# Nanobody recognition of a peptidylprolyl isomerase

A tryptophan lay in a hydrophobic pocket of the target, a peptidylprolyl isomerase, among other aromatic and aliphatic side chains. A nanobody directed at this site was altered stepwise, each mutant being compared with the parent, the best design up to that point. No binding was measured; every structure and effect here is a prediction.

Target sequence: MGVEIETLTPGDGRTFPKKGQRVVVHYVGTLADGKVFDSSRSRGKPFKFKIGHQEVIRGWEEGVAQMSVGQRAKLICSPDYAYGSKGHPGVIPPNATLTFDVDPELC

Starting nanobody: QVQLQESGGGLVQAGGSLRLSCAASGSDVDDYFTTWYRQAPGKQREWVATMISLGPVFYASSVEGRFTLSRDNAKNTVYLQMNSLKPEDTAVYYCNLDQMRLEYWGQGTQVTVSS

Structure prediction before any mutation:
């Protein structure tokens, strides 16, 4: 199990984020039944994090690191690459597989 | 650095109301899931309500219909309106902001409901 990357828009295939680099993304996160549990687009601003600094779930750490400039992809994260057996009360059930439509952008 | 300050707790008679506030600095509250937890003496921390960053709110069954979670983005503050309070609502209430693996907690505010 882990993270699966399903490309929606191909990237340049050569320019990847480096450890410690600030990454700026729009994303939509969905549960297995298709319900949206989180979205940067609904907030009207992108989400920012430093890759390789464990600021995000493991599926994002590994998945976004494999995305090149211009690439938009679905990251399909197994539970242990997401919120695990704990989940998030009321929002994400235990042992949930999460899908994220991730669209990086420059800021 | 993100900091959370809870306020609004106190002593209230059963059937009364209180509004708790959680004011954030260092980040925007609407970037996070905002959760209230509570912990009574000798008990495990209990989930009360969560507002996801999209805005929808989910409540524990014990408080649904009595508590209302809301957000004022201009004041960067989340509110928990607690109506029809019962002695079993007595606890320290904690505000939590959570996004991915980034998590921040307030110090808690005491709510005491007398019969």
């Amino acid at each position: 199990m882990g993270v699966e990357i399903e490309t929606l828009t191909p990237g340049d295939g050569r320019t990847f984020p480096k450890k410690g680099q600030r990454v700026v993304v729009h994303y939509v996160g969905t549960l297995a039944d298709g319900k949206v549990f989180d979205s940067s687009r609904s907030r009207g601003k992108p989400f920012k994090f430093k890759i390789g600094h464990q600021e995000v779930i493991r599926g994002w750490e590994e998945g976004v690191a494999q995305m090149s400039v211009g690439q938009r992809a679905k990251l399909i994260c197994s539970p242990d690459y997401a919120y695990g057996s704990k989940g998030h009360p009321g929002v994400i059930p235990p042992n949930a597989t999460l899908t994220f439509d991730v669209d990086p952008e420059l800021c | 650095q993100v900091q959370l300050q809870e306020s609004g707790g106190g002593l209230v008679q059963a059937g009364g109301s209180l509004r708790l506030s959680c004011a954030a600095s260092g980040s925007d509250v609407d970037d996070y899931f905002t959760t209230w937890y509570r912990q009574a003496p000798g008990k495990q921390r209990e989930w009360v309500a969560t507002m996801i960053s999209l805005g929808p709110v989910f409540y524990a069954s014990s408080v649904e219909g009595r508590f209302t979670l809301s957000r004022d983005n201009a004041k960067n503050t989340v509110y928990l309106q607690m109506n029809s309070l019962k002695p079993e609502d007595t606890a320290v209430y904690y505000c939590n902001l959570d996004q991915m693996r980034l998590e921040y907690w307030g110090q808690g505010t005491q709510v005491t409901v007398s019969s």

Numbering runs sequentially along each chain and follows no antibody scheme. Initially, Met100 of the binder's CDR3 loop reached the target's tryptophan, Trp60, along with Val56, Ile57 and Phe100. CDR1 aspartates paired with target Arg43 and Lys45, while CDR2 lay across target Phe37 and Val91.

## 1. Position 98

Leucine in place of Asp98 gave a far better predicted binder, which became the parent. The CDR3 aspartate had hydrogen-bonded to target His88. Leucine rested against that histidine instead, and binder Thr35 supplied a new hydrogen bond to it, while binder Asp30 lost a backbone hydrogen bond to target Arg43. The gain may have come from covering the ring without burying a charge.

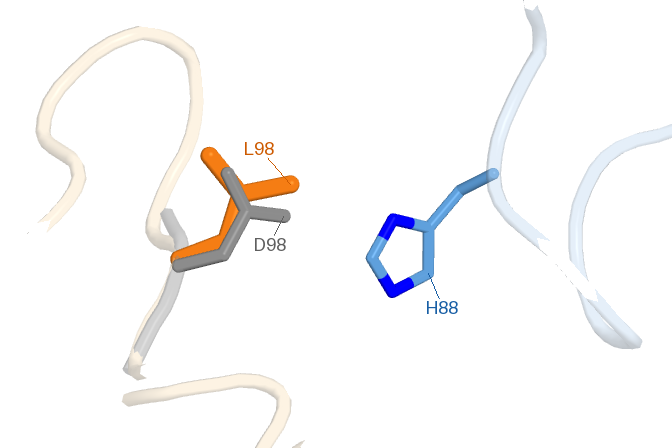
Leucine in place of Asp98 beside target His88, with the old side chain gray, the new one orange and the target blue. Dashes in these pictures mark polar contacts in a single prediction; some don't hold up in repeat predictions, and the text doesn't count them.

## 2. Positions 28, 31, 54 and 100

Grafting in arginine in place of Asp28, proline in place of Asp31, tryptophan in place of Leu54 and alanine in place of Met100 greatly loosened the predicted grip. No reliable arrangement of the complex emerged. The old residues had provided salt bridges to target Arg43 and Lys45, packing along Val36 to Ser39, and the pocket contacts, so no single change could be blamed.

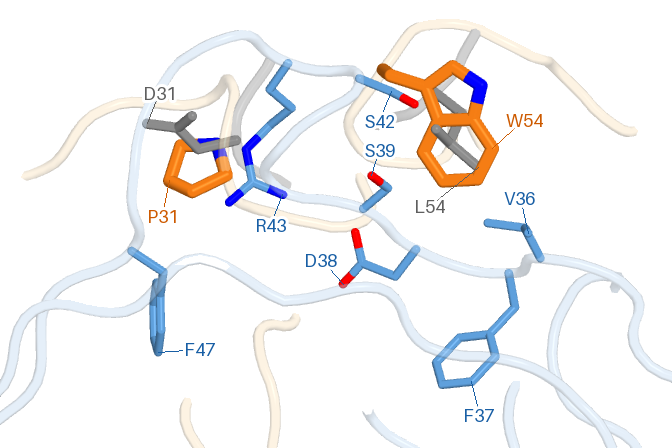
Tryptophan in place of Leu54 and proline in place of Asp31, with target Val36 to Ser39 and Arg43.

## 3. Position 52

The sequence containing aspartate in place of Ile52 was predicted to bind more tightly and became the parent. This CDR2 residue kept its contact with target Val91 but left Phe37, and binder Thr50 gained a hydrogen bond to the backbone of target Pro89. A compact polar residue perhaps let the loop settle more favorably.

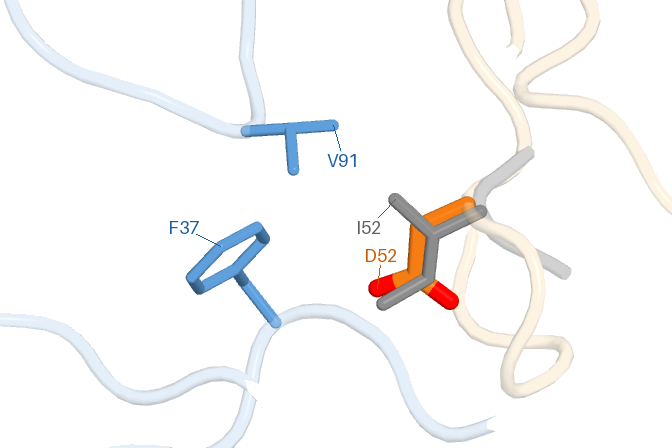
Aspartate in place of Ile52, with target Phe37 and Val91.

## 4. Position 52

For leucine in place of Asp52, the prediction was reduced binding, and aspartate stayed. Leucine restored the contact with target Phe37, but binder Phe58 lost its hold on target Val91. Both isoleucine and leucine had thus reached Phe37 and fared worse than aspartate, suggesting that hydrophobic bulk here disturbed neighboring contacts.

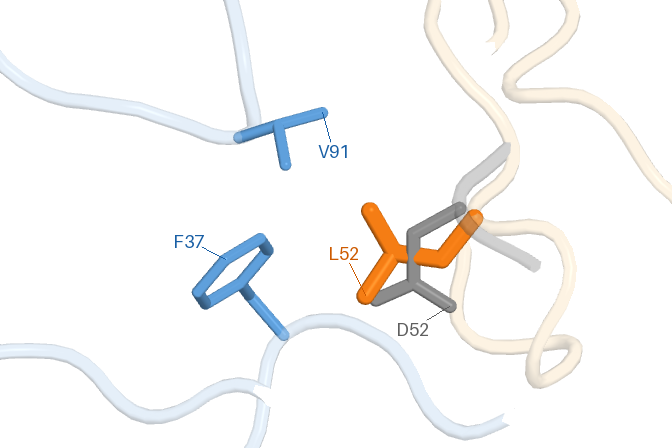
Leucine in place of Asp52, with target Phe37 and Val91.

## 5. Position 33

Tyrosine in place of Phe33 made a far worse predicted binder. The CDR1 phenylalanine had nestled among target Phe37, Asp38, His88 and Val91. Tyrosine exchanged the packing against Phe37 for a hydrogen bond to its backbone, and binder Thr50 and Asp52 both parted from target Val91. The site apparently had little room for an added hydroxyl.

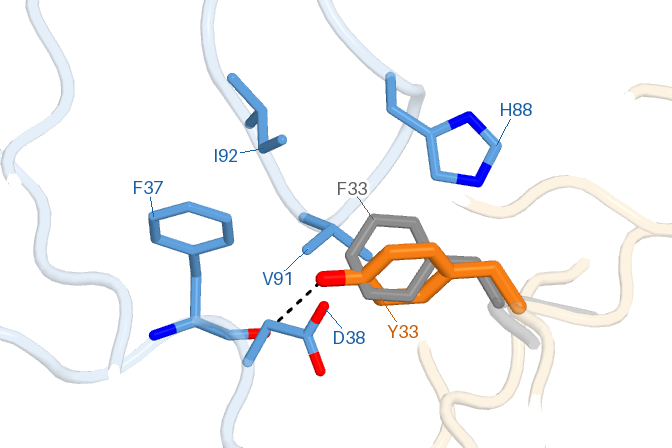
Tyrosine in place of Phe33, with target Phe37, Asp38, His88 and Val91.

## 6. Position 100

Introducing valine in place of Met100 sharply weakened the modelled grip, leaving the binding geometry uncertain. Methionine had touched target Phe47, Val56, Ile57, Trp60 and Phe100, with a backbone hydrogen bond to Tyr83. Valine, shorter and branched close to the backbone, probably could not reach as far into the pocket.

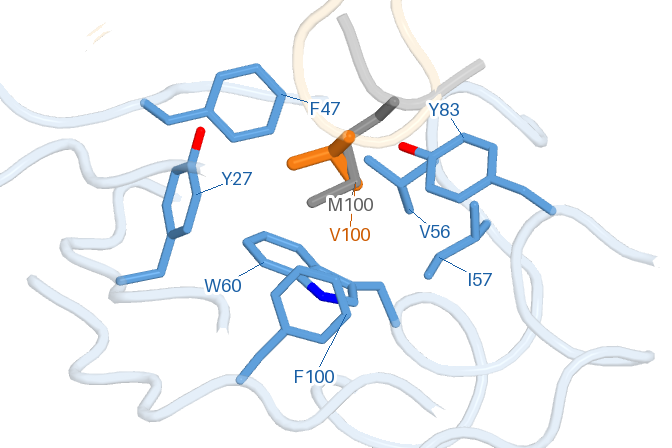
Valine in place of Met100, with target Phe47, Val56, Ile57, Trp60 and Phe100.

## 7. Position 30

The mutant with tryptophan in place of Asp30 was computed to bind about as tightly as the parent, which was retained. A salt bridge to target Lys45 gave way to glancing contact with Arg43 and Lys45. That bridge seemed dispensable, possibly because binder Asp28 and Asp31 engaged the same lysine.

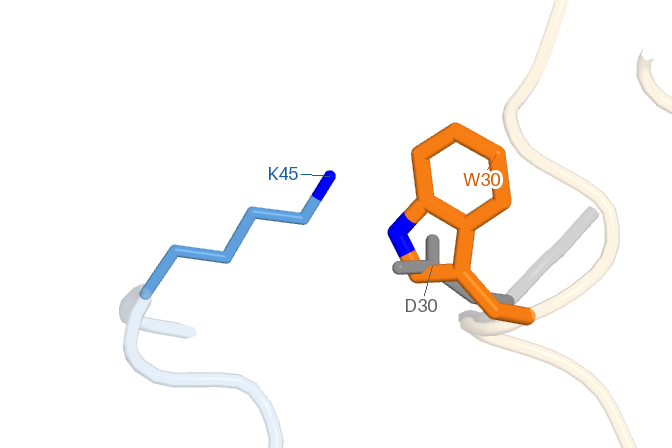
Tryptophan in place of Asp30, with target Lys45.

## 8. Position 28

Leucine in place of Asp28 was predicted to reduce binding. The salt bridge to target Lys45 disappeared, and leucine only grazed the lysine. Charge pairing seemed to matter more here than at binder position 30, although both aspartates had the same partner.

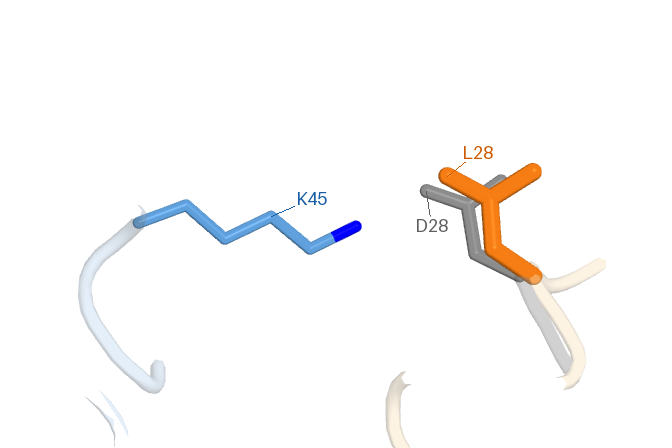
Leucine in place of Asp28, with target Lys45.

## 9. Positions 30, 33, 50 and 100

Histidine in place of Asp30, tyrosine in place of Phe33, serine in place of Thr50 and isoleucine in place of Met100 gave a far poorer predicted binder. It could not be placed on the target with confidence. The tyrosine had already been harmful alone, and the other changes put contacts with target Lys45, Pro89, Val91 and the pocket at risk, but their shares remained unknown.

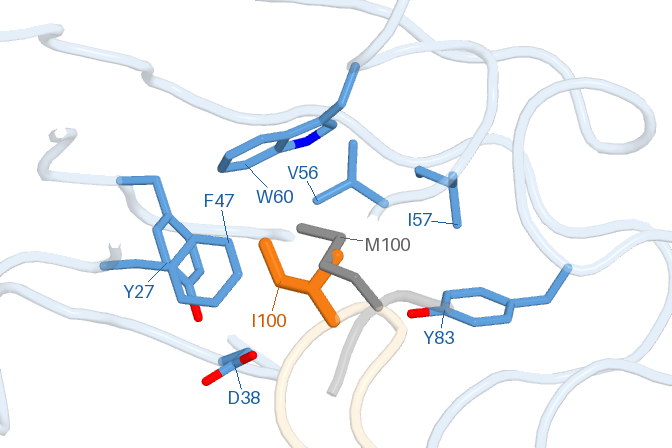
Isoleucine in place of Met100, with target Phe47, Val56, Ile57 and Trp60.

## 10. Position 101

Putting threonine in place of Arg101 loosened the predicted grip. The CDR3 arginine had lain against target Gln54, Val56 and Ile57, its backbone hydrogen-bonded to that of Glu55. Threonine bonded to the backbones of Gln54, Glu55 and Val56 but no longer packed against Gln54. The new bonds apparently did not make up for the loss of the long, charged side chain.

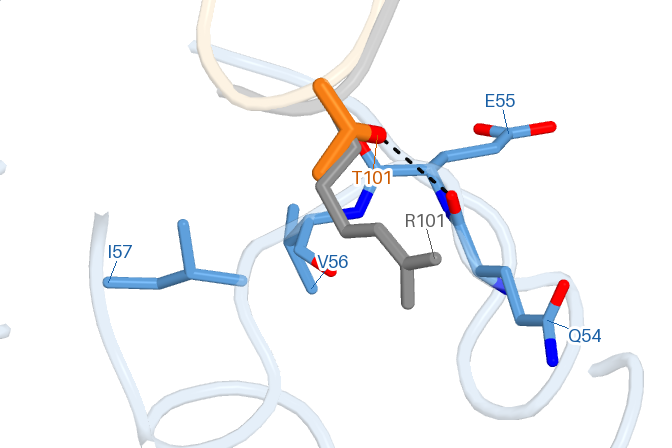
Threonine in place of Arg101, with target Gln54 to Ile57.

## 11. Positions 50, 53, 96 and 100

The sequence containing valine in place of Thr50, phenylalanine in place of Ser53, serine in place of Asn96 and glutamate in place of Met100 was predicted to bind far more loosely. Its contacts could not be reliably assigned. A carboxylate would be costly to bury in the hydrophobic pocket, but this mutant also lacked the hydroxyls that had bonded to target Pro89, Asp38 and Arg43.

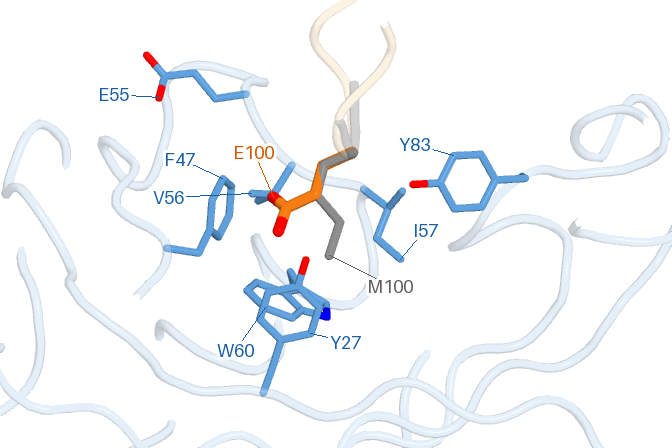
Glutamate in place of Met100, laid onto the parent's pose, with target Phe47, Val56, Ile57 and Trp60.

## 12. Position 33

For glutamine in place of Phe33, the prediction was greatly reduced binding. Glutamine hydrogen-bonded to target His88 and still touched Val91, but relinquished Phe37 and Asp38. Binder Tyr37 and Thr50 also lost their packing against target Pro89 and Val91, respectively. A flexible amide seemed a poor substitute for the ring's broad face.

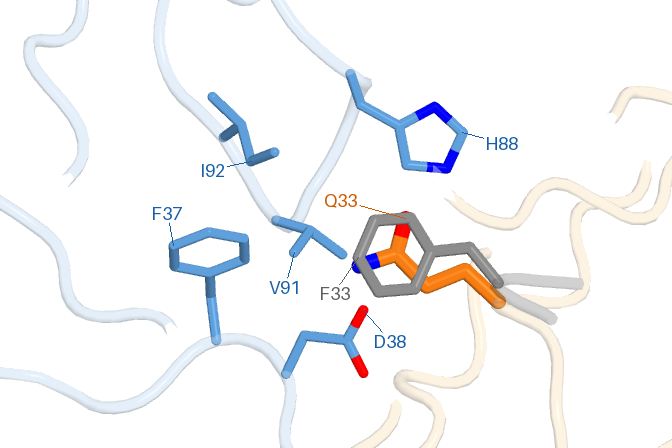
Glutamine in place of Phe33, with target Phe37, Asp38, His88 and Val91.

## 13. Positions 53, 56, 58 and 99

Glycine in place of Ser53, aspartate in place of Pro56, valine in place of Phe58 and arginine in place of Gln99 made a better predicted binder, and all four passed into the parent. Serine's hydrogen bonds to target Asp38 and Arg43 gave way to one between the backbones of glycine and target Phe37. Binder position 56 had no lasting contact before or after, valine kept target Gly90 but lost Val91, and arginine met target Phe47 as glutamine had.

Elsewhere, binder Leu98 gained target Tyr83, and binder Leu54 lost target Phe37. Glycine's flexibility may have allowed the backbone pairing, but no change was tested alone.

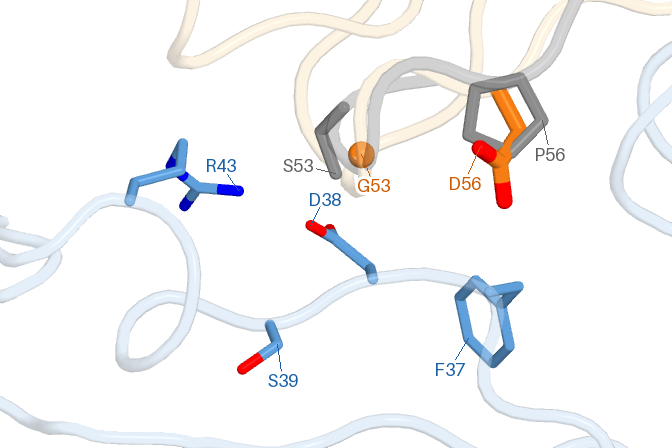
Glycine in place of Ser53 and aspartate in place of Pro56, with target Phe37, Asp38, Ser39 and Arg43.

## 14. Position 52

Grafting in asparagine in place of Asp52 left the computed grip essentially unchanged, and aspartate stayed. Both side chains rested on target Val91. Their shared size and polarity therefore seemed more important than the negative charge.

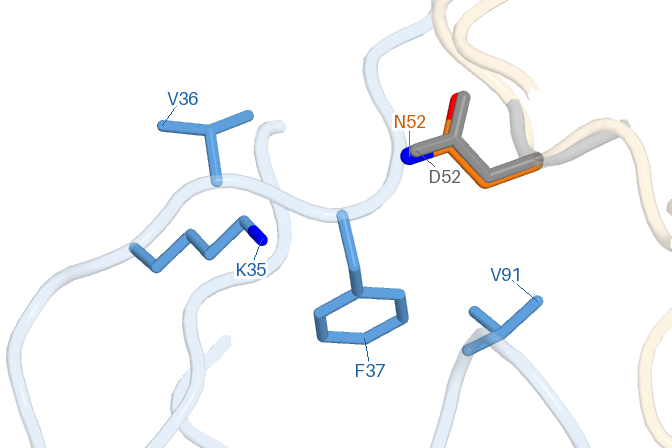
Asparagine in place of Asp52, with target Phe37 and Val91.

## 15. Positions 52, 54, 96 and 101

The mutant carrying serine in place of Asp52, methionine in place of Leu54, aspartate in place of Asn96 and histidine in place of Arg101 was predicted to bind much more loosely. Serine lost target Val91, histidine lost target Ile57, and binder position 96 still only brushed target His88. Methionine added contact with target Phe37, but binder Gly53 lost its backbone bond to that residue. Several losses may have added up.

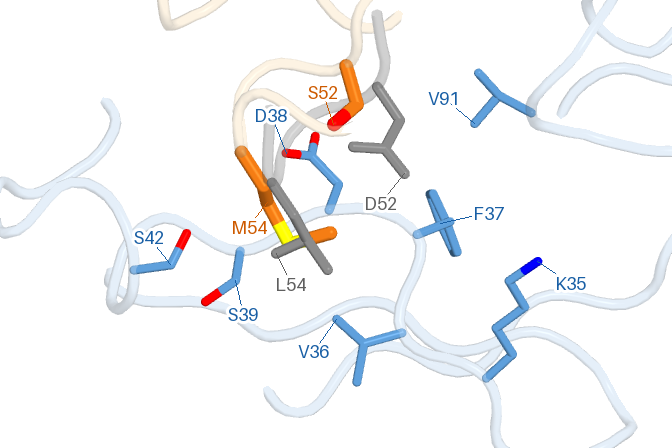
Methionine in place of Leu54 and serine in place of Asp52, with target Val36 to Ser39 and Val91.

## 16. Position 33

Proline in place of Phe33 was predicted to reduce binding severely. Of the ring's target partners, only Val91 remained. Although binder Leu54 regained target Phe37, binder Gly53 lost its backbone bond, and binder Tyr37 and Arg101 parted from target Pro89 and Ile57, respectively. As with tyrosine and glutamine, the disturbance spread, suggesting that phenylalanine helped seat the wider interface.

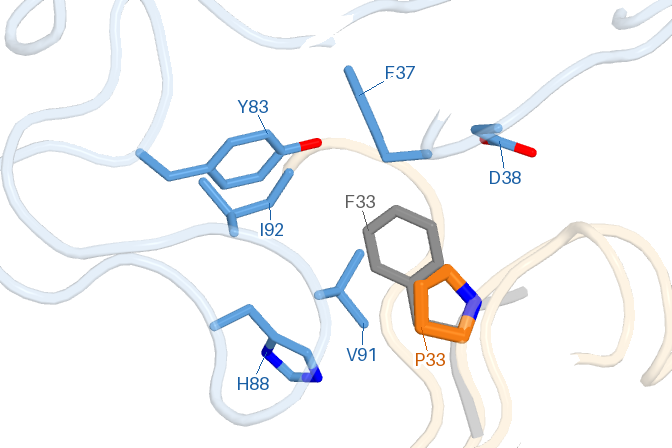
Proline in place of Phe33, with target Phe37, Asp38, His88 and Val91.

## 17. Position 54

Tryptophan in place of Leu54 gave a worse predicted binder. The larger CDR2 side chain kept target Val36 but exchanged Asp38 and Ser39 for Phe37 and Ser42. Leucine presumably fitted along this strand better than the rigid indole did.

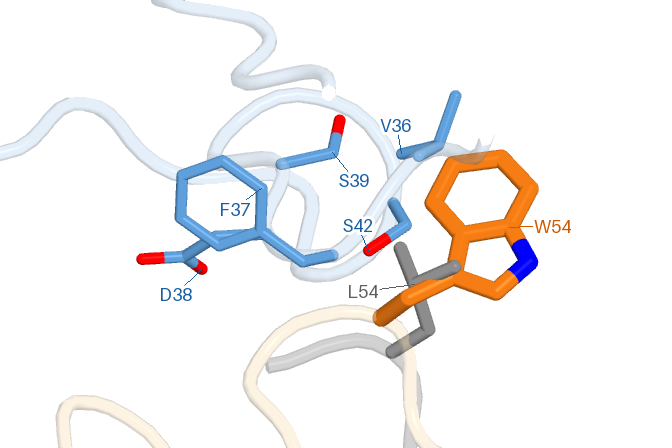
Tryptophan in place of Leu54, with target Val36 to Ser39 and Ser42.

## 18. Positions 28, 35, 98 and 101

Introducing threonine in place of Asp28, serine in place of Thr35, phenylalanine in place of Leu98 and lysine in place of Arg101 weakened the modelled grip. Threonine forfeited the salt bridge to target Lys45, serine the hydrogen bond to His88, and lysine the contact with Ile57 and the backbone bond to Glu55. Phenylalanine kept leucine's partners, while binder Tyr37 and Thr50 both lost target Pro89. The cost could not be assigned to one change.

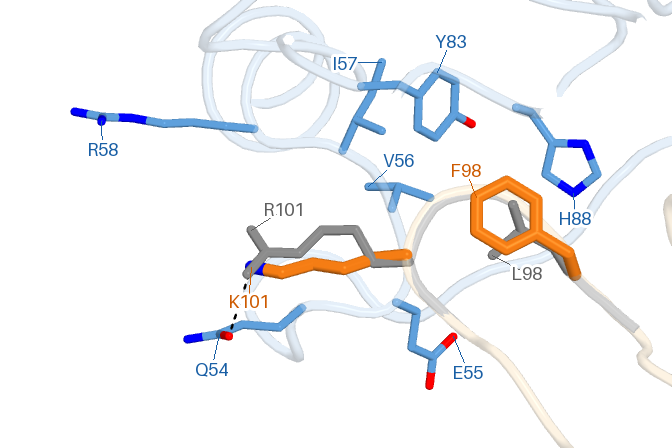
Lysine in place of Arg101 and phenylalanine in place of Leu98, with target Gln54 to Arg58, Tyr83 and His88.

## The resulting design and the target's preferences

The best design was mutant 13, predicted to bind far better than the starting nanobody. It carried Leu98 and Asp52 from earlier parents, together with Gly53, Asp56, Val58 and Arg99.

Final sequence: QVQLQESGGGLVQAGGSLRLSCAASGSDVDDYFTTWYRQAPGKQREWVATMDGLGDVVYASSVEGRFTLSRDNAKNTVYLQMNSLKPEDTAVYYCNLLRMRLEYWGQGTQVTVSS

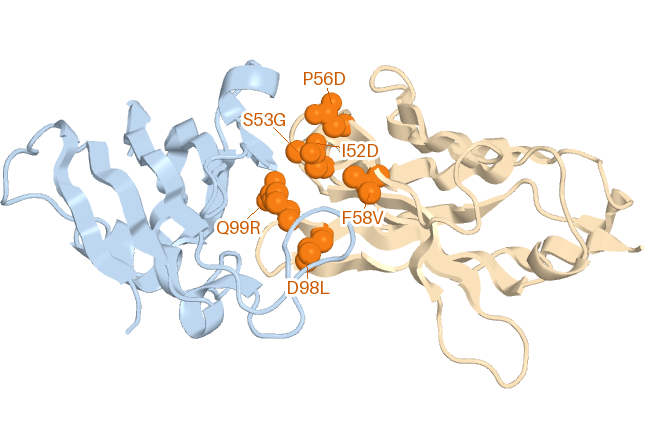
The whole final complex, with the target pale blue, the binder pale orange and side chains that differ from the start as orange spheres.

The predictions favored a binder built around three nonpolar residues: a long, unbranched Met100 in the target's Trp60 pocket, the plain ring of Phe33 between target Phe37 and His88, and leucine rather than aspartate at position 98, against target His88. Around these, they favored an acidic residue at 28 facing target Lys45, a compact polar aspartate or asparagine at 52, leucine at 54 and arginine at 101. Binder Gly53, Asp56, Val58 and Arg99 were supported only as a group, and position 30 tolerated tryptophan.

The predictions argued against a short, branched residue at binder position 100, every tested replacement of Phe33, aliphatic bulk at 52 and an indole at 54. At positions 33 and 101, new hydrogen bonds did not compensate for lost packing.